# A helical minibinder against a Leptonema YceI family protein

The starting design was a 65-residue, three-helix minibinder lying against a YceI family protein from Leptonema, with its third helix and tail forming most of the interface. All structures and effects on binding described here were computed, not measured in an experiment.

Target sequence: MKFARILPAFFLIVGAPLMAQTPIFKLDPASTVKFHVQATLENVTGSFHTIELESIEFNGRPESLKGRLAVLIDSLETGKTKRDSHLKEADFFDVQKYPKAYVDVLGISEDDGDYYVHFALEIRGIRKEYQEPIQLKADWVGVQAKGTVVVNRKDFGVNGNILTNTIINDEVTLEYNIVLVR

Starting binder sequence: SELVRQLKSIALNSKEPPEKIVEMLYAQYDRYMRENPELSGEERERIKREFKKAVVEFQDIFGPD

Modelled complex:
Amino acid sequence: MKFARILPAFFLIVGAPLMAQTPIFKLDPASTVKFHVQATLENVTGSFHTIELESIEFNGRPESLKGRLAVLIDSLETGKTKRDSHLKEADFFDVQKYPKAYVDVLGISEDDGDYYVHFALEIRGIRKEYQEPIQLKADWVGVQAKGTVVVNRKDFGVNGNILTNTIINDEVTLEYNIVLVR
Amino acid sequence: SELVRQLKSIALNSKEPPEKIVEMLYAQYDRYMRENPELSGEERERIKREFKKAVVEFQDIFGPD
Repeated sequence: MKFARILPAFFLIVGAPLMAQTPIFKLDPASTVKFHVQATLENVTGSFHTIELESIEFNGRPESLKGRLAVLIDSLETGKTKRDSHLKEADFFDVQKYPKAYVDVLGISEDDGDYYVHFALEIRGIRKEYQEPIQLKADWVGVQAKGTVVVNRKDFGVNGNILTNTIINDEVTLEYNIVLVR
Repeated sequence: SELVRQLKSIALNSKEPPEKIVEMLYAQYDRYMRENPELSGEERERIKREFKKAVVEFQDIFGPD
């Protein structure tokens, strides 16, 4: 007399490598990139209206997020047409030589429910790395990344001339709200 | 240079509107040129170009649109 036992075969260990392809995301037009700078005579806020998603890697976990954004300098707007034109000149962004700034997301970490982004910012061909808090929601349907970083404009050669190099503060707050959708 | 220091001081410390600051910058430039008659013509033209560029940038950033 033999007793056959049928073991449930549902113990499929999820040990397959995560080979999932990155979804095809598009940059939502509601996305914003802004800067804020103080000067002696007034505070200036600017927006870059054209942002391009150049690459993205994502496997469904927020910490896997990597990618590259381009920001078109020619899309700069501060509310004064002559100022916008002048900020694109060689003493500032030098749009003729450097038409784009770049953001490379190099890594995301999580600590106690908070996300931190390691990224490189490239302006005027000068690259610098930062680690900052980020408000991040990322899943298979979309990405929302929001935060700020304080930079020194002179680290990127955004100097101004003999008057403006002094009367415009060195510290610039960059503010972003990036939305990716399927 | 001394002129550059004087122009920076005007732009940084004045509480005047941009248009008045521009008037003060030109007045300082004119005084400098009068008080330094030994400058060569070539040096005068260089200083003039640099000064005009600086004032135009100041007006574009802070002046009326």

Binder V4, A11, L12 and A54 covered a largely hydrophobic stretch formed by target I162, L163, T166 and I167. Binder F58 and F62 met target L41 and I167, while binder E57, D60 and I61 faced the target helix carrying H86. The tail hydrogen-bonded to target K80, T81 and K82. Each trial made replacements in the parent sequence, meaning the best design up to that point, and was compared with it.

## The third helix and its neighbors

Trial 1 made K8→F/E16→L/E57→N. Binder K8 and E16 had only grazed the target, whereas E57 had hydrogen-bonded to target H86, N161 and T164 and rested against F92. The variant was predicted to bind far more weakly. It had no reliable placement on the target, so the loss could not be traced to particular contacts.

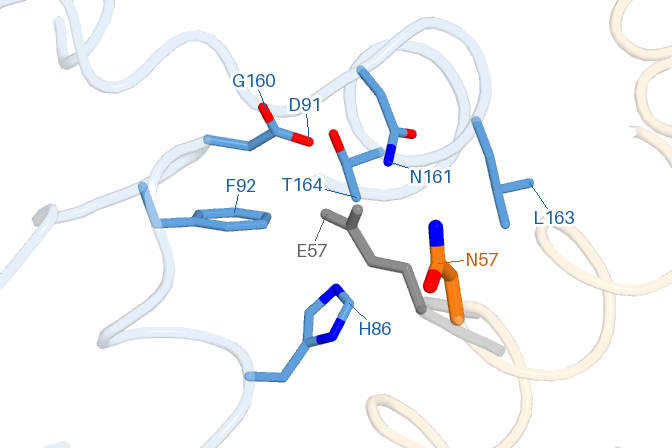
E57→N near target H86, F92, N161 and T164, with the old side chain gray, the new one orange and target residues blue. Only one of the repeated predictions is pictured each time, with dashes for its possible hydrogen bonds; some don't hold up in repeat predictions, and the text doesn't count them.

Trial 2 combined K8→I/F62→I/G63→D. Binder K8 was peripheral, but F62 had nestled among target A39, L41, E42, I167 and I168, and its backbone and that of G63 had hydrogen-bonded to target K80. The replacements were predicted to impair binding severely. The binding geometry was uncertain, though isoleucine may have covered too little of the ring's site.

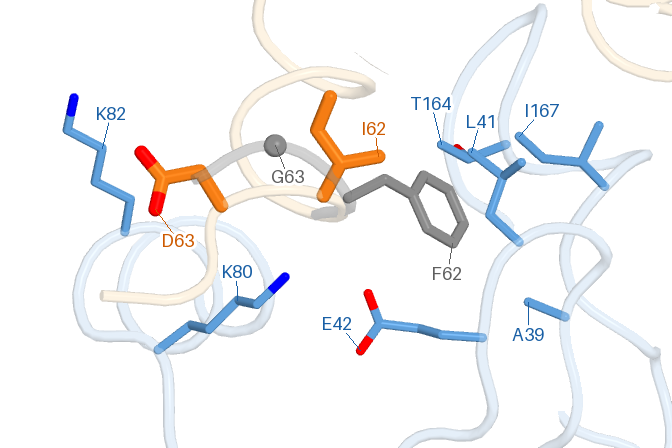
F62→I/G63→D, overlaid on the parent pose, near target L41, K80 and I167.

In trial 3, A54→G/F62→K changed the same ring and the alanine that touched target I162 and L163. Predicted binding was much worse, with no dependable complex. Lysine plausibly brought charge into a mostly nonpolar site, and glycine may have loosened the helix.

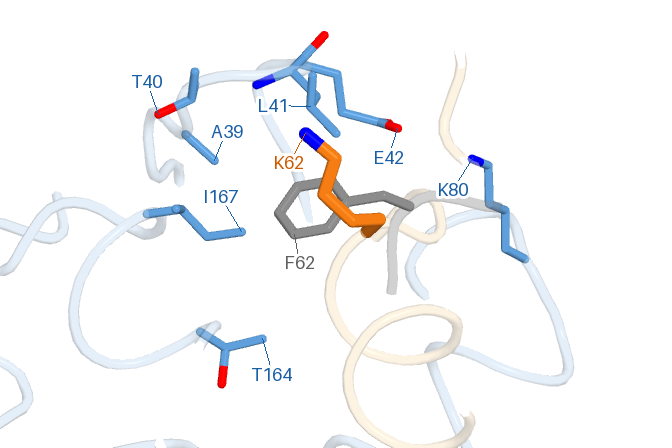
F62→K, overlaid on the parent pose, near target A39, L41, E42 and I167.

Trial 4, E57→T/D60→E, altered two binder residues that hydrogen-bonded to target H86. The pair was predicted to impair binding greatly. Binder E60 reproduced the aspartate's contacts, and T57 still bonded to target H86 and N161 but no longer reached F92 or T164. Threonine's shorter reach seemed the likelier cause, although neither replacement was tested alone.

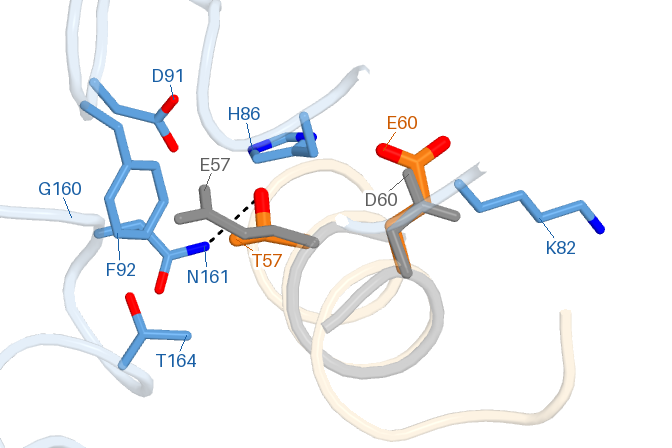
E57→T/D60→E beside target K82, H86, F92, N161 and T164.

Trial 5 introduced L12→A/D60→T/F62→S. Binder L12 had lain against target T166 and I167, D60 against target K82 and H86, and F62 against the patch around target L41. This variant was predicted to bind far worse and could not be placed reliably. Shrinking two hydrophobic side chains probably removed too much buried surface.

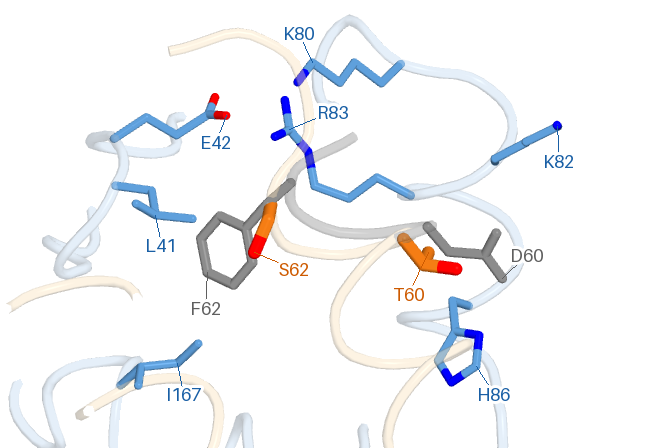
D60→T/F62→S, overlaid on the parent pose, near target L41, K82, H86 and I167.

Trial 6, L25→M/F62→R, changed a leucine that skimmed target L163 and the ring beside target L41. Binding was predicted to be much weaker, and the pose was unresolved. Arginine has a flat end group, but its charge may have suited the nonpolar neighbors poorly, even with target E42 nearby.

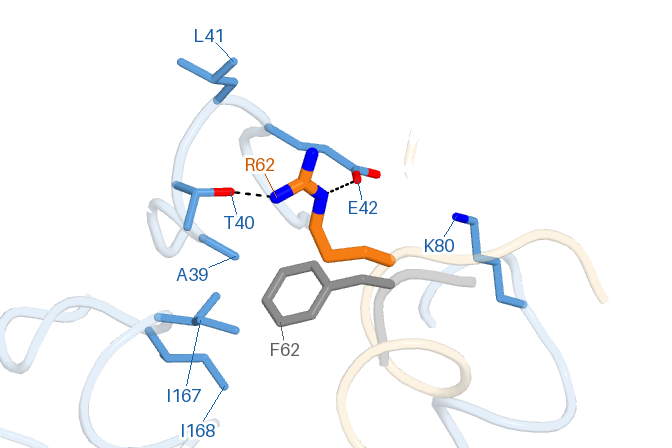
F62→R among target A39, L41, E42, I167 and I168.

## The H86 face and the binder's tail

Trial 7 made V4→I/K15→N/D60→F. Binder V4 had touched target I162, K15 had no lasting partner, and D60 had hydrogen-bonded to target H86. The variant was predicted to bind worse. Binder I4 and F60 kept the earlier packing, but the bond to target H86 disappeared, as did the contact between binder A54 and target I162. A phenyl ring cannot replace a carboxylate's hydrogen bond, which may have contributed.

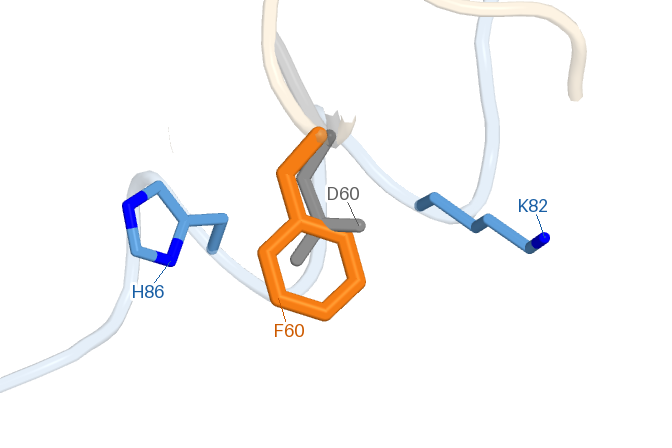
D60→F beside target K82 and H86.

Trial 8 tested L12→F/D60→S/D65→A. Binder L12 had contacted target T166 and I167, D60 had engaged target K82, R83 and H86, and D65 had bonded to the backbone of target T81 and K82. The set was predicted to impair binding. Binder F12 traded target I167 for T40, S60 retained only packing with target H86, and A65 only with target K80. Lost hydrogen bonds, including the one from binder E57 to target H86, apparently outweighed some new packing elsewhere.

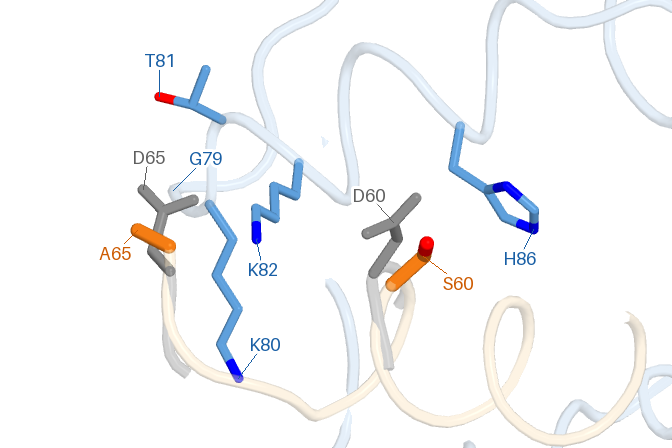
D60→S/D65→A near target K80, T81, K82 and H86.

In trial 9, A54→Y/E57→Q/D65→W replaced residues that had faced target L163, H86 and T81, respectively. The result was predicted to bind far more weakly. No trustworthy pose emerged to explain why, although tryptophan could hardly have accepted backbone hydrogen bonds as aspartate had.

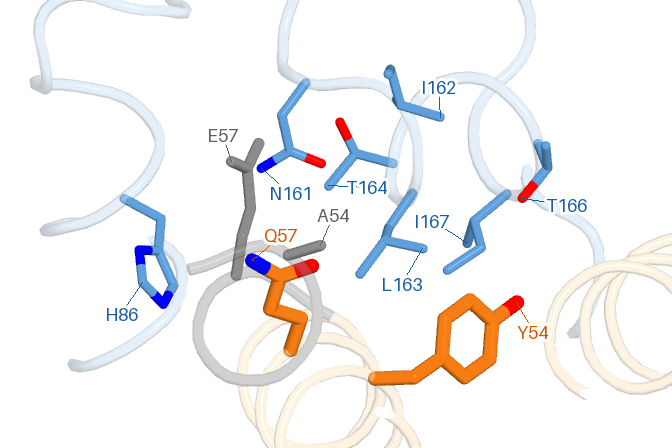
A54→Y/E57→Q near target H86, N161, L163 and T164.

Trial 10, K8→Y/E57→Q/D60→E, changed the lysine at the edge of the target's I162 stretch and both acidic partners of target H86. It was predicted to impair binding sharply. Two of the replacements were chemically conservative, and without a settled pose the cause remained unclear.

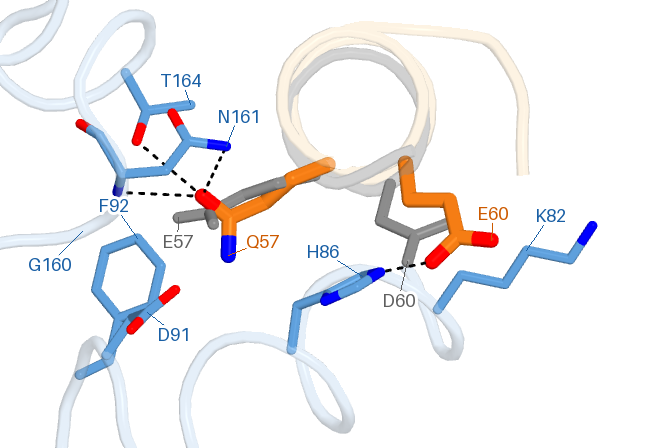
E57→Q/D60→E beside target K82, H86, D91 and F92.

Trial 11 combined A54→E/F62→M/D65→S. Binder A54 had touched target I162 and L163, F62 the target's L41 patch, and D65 target K80 through K82. Much worse binding was predicted, with no credible complex. Charge beside hydrophobic residues, loss of the ring and a shorter tail side chain could each have played a part.

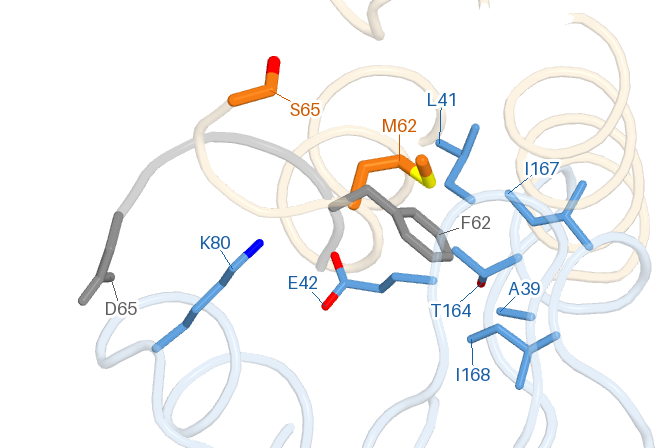
F62→M/D65→S, overlaid on the parent pose, near target L41, K80 and I167.

## The surface around target L163 and F92

Trial 12 made K8→Q/A11→L/A54→Q. Binder K8 had brushed target T166 and its neighbors, A11 had touched target I167, and A54 target I162 and L163. The variant was predicted to bind more tightly and became the parent sequence.

Binder Q8 hydrogen-bonded to target T166, L11 spanned target L163 and I167, and Q54 bonded to the backbone of target I162 and L163. Binder L7 also reached target L163, while V4 lost target I162. Longer side chains probably filled space that the alanines had left, though no single replacement could be credited.

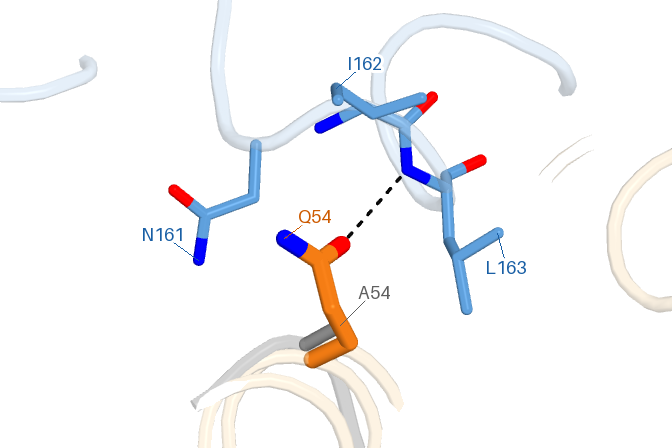
A54→Q beside target N161, I162 and L163.

Trial 13 introduced Q28→T/Q54→F/V56→K. Of these binder residues, only Q54 had made steady contacts, with target N161 through L163. The replacements were predicted to improve binding, and all were carried forward.

Binder F54 gave up the backbone hydrogen bonds and lay against target L163 and I167. Binder V4 and Q8 gained contact with target I162, while L11 shifted from target L163 to T166. Binder T28 stayed out of contact, and K56 merely grazed target H86 and E89. Covering this hydrophobic surface may have been worth more than bonding to its backbone.

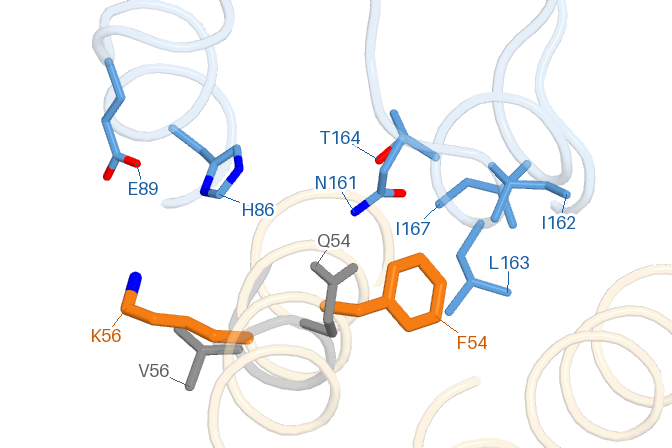
Q54→F/V56→K near target H86, E89, L163 and I167.

Trial 14 tested K53→A/E57→M. In the parent sequence, binder K53 had formed a salt bridge with target D91, and E57 had hydrogen-bonded to target H86 and T164. The variant was predicted to bind better and became the new parent sequence.

Those polar interactions vanished, but binder M57 kept the packing against target H86, F92 and T164, and binder L11 returned to target L163. Methionine plausibly supplied the reach that threonine had lacked, without the cost of burying a charged or polar end. Its effect was not separated from that of binder A53, which made no steady contact.

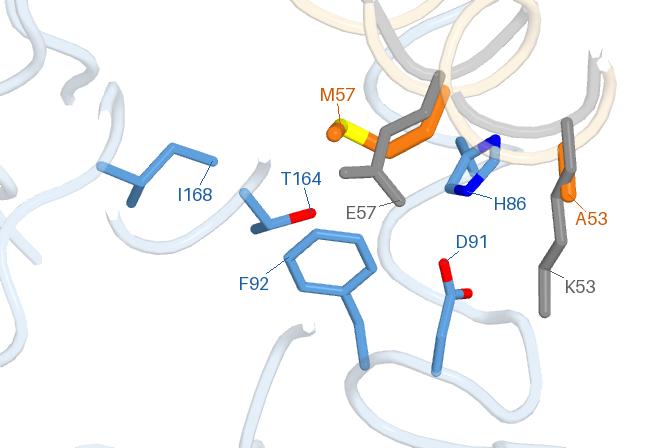
K53→A/E57→M near target H86, D91, F92 and T164.

## The hydrophobic center and the first helix

Trial 15 made F54→R/I61→Y. Binder F54 had covered target L163 and I167, and I61 had fitted against target R83 and L87. The pair was predicted to impair binding severely, leaving no reliable pose. Arginine may have put charge on a nonpolar surface, and tyrosine may have crowded the isoleucine's site.

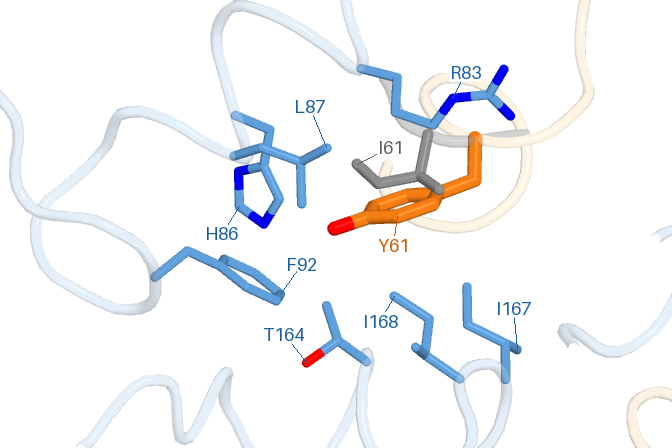
I61→Y among target R83, H86, L87 and F92.

In trial 16, L7→W/F58→G replaced a leucine touching target L163 and a ring bridging target L41 and I167. The variant was predicted to bind far more weakly, and its placement was uncertain. Glycine probably left a gap and destabilized the helix, though tryptophan's bulk could also have interfered.

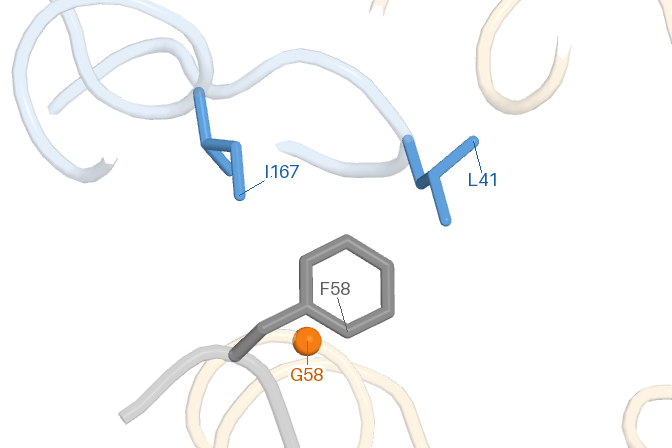
F58→G beside target L41 and I167.

Trial 17 combined Q8→E/I61→L/P64→K. Binder Q8 had touched target I162 and bonded to T166, I61 had met target R83 and L87, and P64 had skimmed target K82. Predicted binding was worse. Binder L61 and K64 kept their predecessors' contacts, but E8 touched only target L163. Binder V4 also lost target I162, and F58 lost target I167. The missing hydrogen bond and looser packing offered a likely explanation.

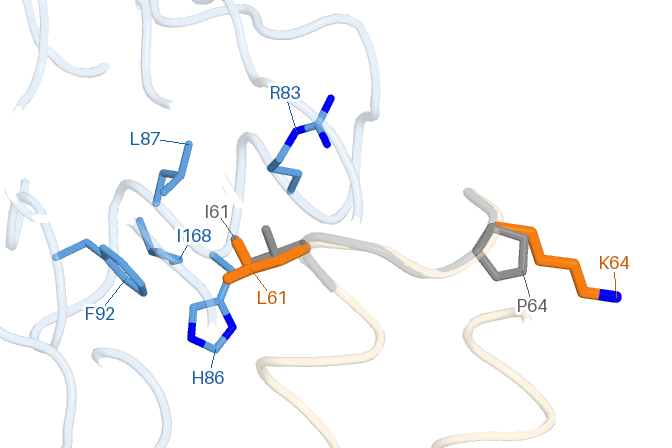
I61→L/P64→K with target R83, H86, L87 and I168.

Trial 18, Q8→S/F58→M, changed the glutamine bonded to target T166 and the ring against target L41 and I167. It was predicted to bind much worse. Binder S8 kept the hydrogen bond but lost target I162, M58 made only glancing contact with the ring's former partners, and binder L11 lost target L163. This suggested that the hydrogen bond could not make up for reduced packing.

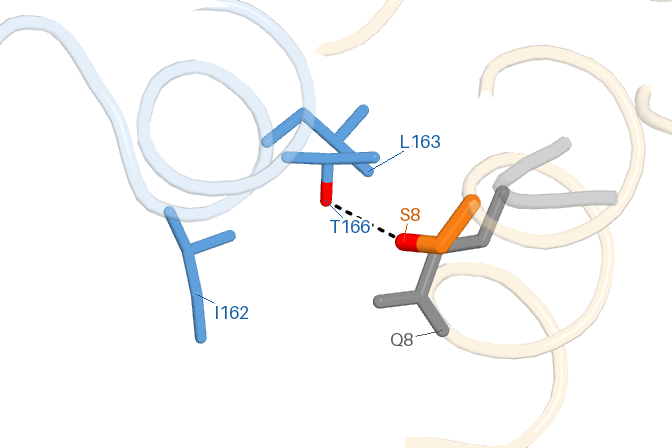
Q8→S beside target I162, L163 and T166.

## The whole interface

The best design came from trial 14 and was predicted to bind far more tightly than the starting design. It carried K8→Q/A11→L/Q28→T/K53→A/A54→F/V56→K/E57→M.

Final binder sequence: SELVRQLQSILLNSKEPPEKIVEMLYATYDRYMRENPELSGEERERIKREFKAFVKMFQDIFGPD

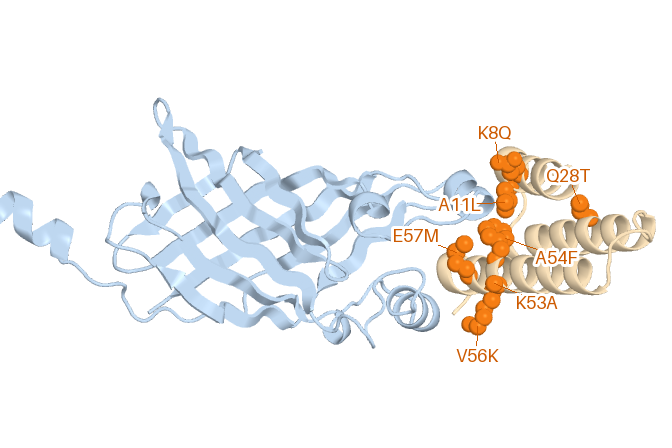
The final complex, with the target pale blue, the binder pale orange and side chains that differ from the start as orange spheres.

The predictions favored broad hydrophobic coverage of target L41, L163 and I167, supplied by leucines at binder positions 7 and 11 and phenylalanines at 54, 58 and 62. They also favored a long, nonpolar side chain at binder position 57, reaching target F92 and T164, and isoleucine at 61 against target R83 and L87. Around this center, the preferred polar contacts ran from binder Q8 to target T166, from binder D60 to target H86, and from the binder's G63 backbone and D65 to target K80 through K82.

The predictions disfavored variants that removed the ring at binder position 58 or 62, put charge at 54 or 62, shortened the side chain at 57, or replaced I61, D60 or D65. Because every trial combined replacements, these preferences were inferences from recurring patterns and modelled contacts.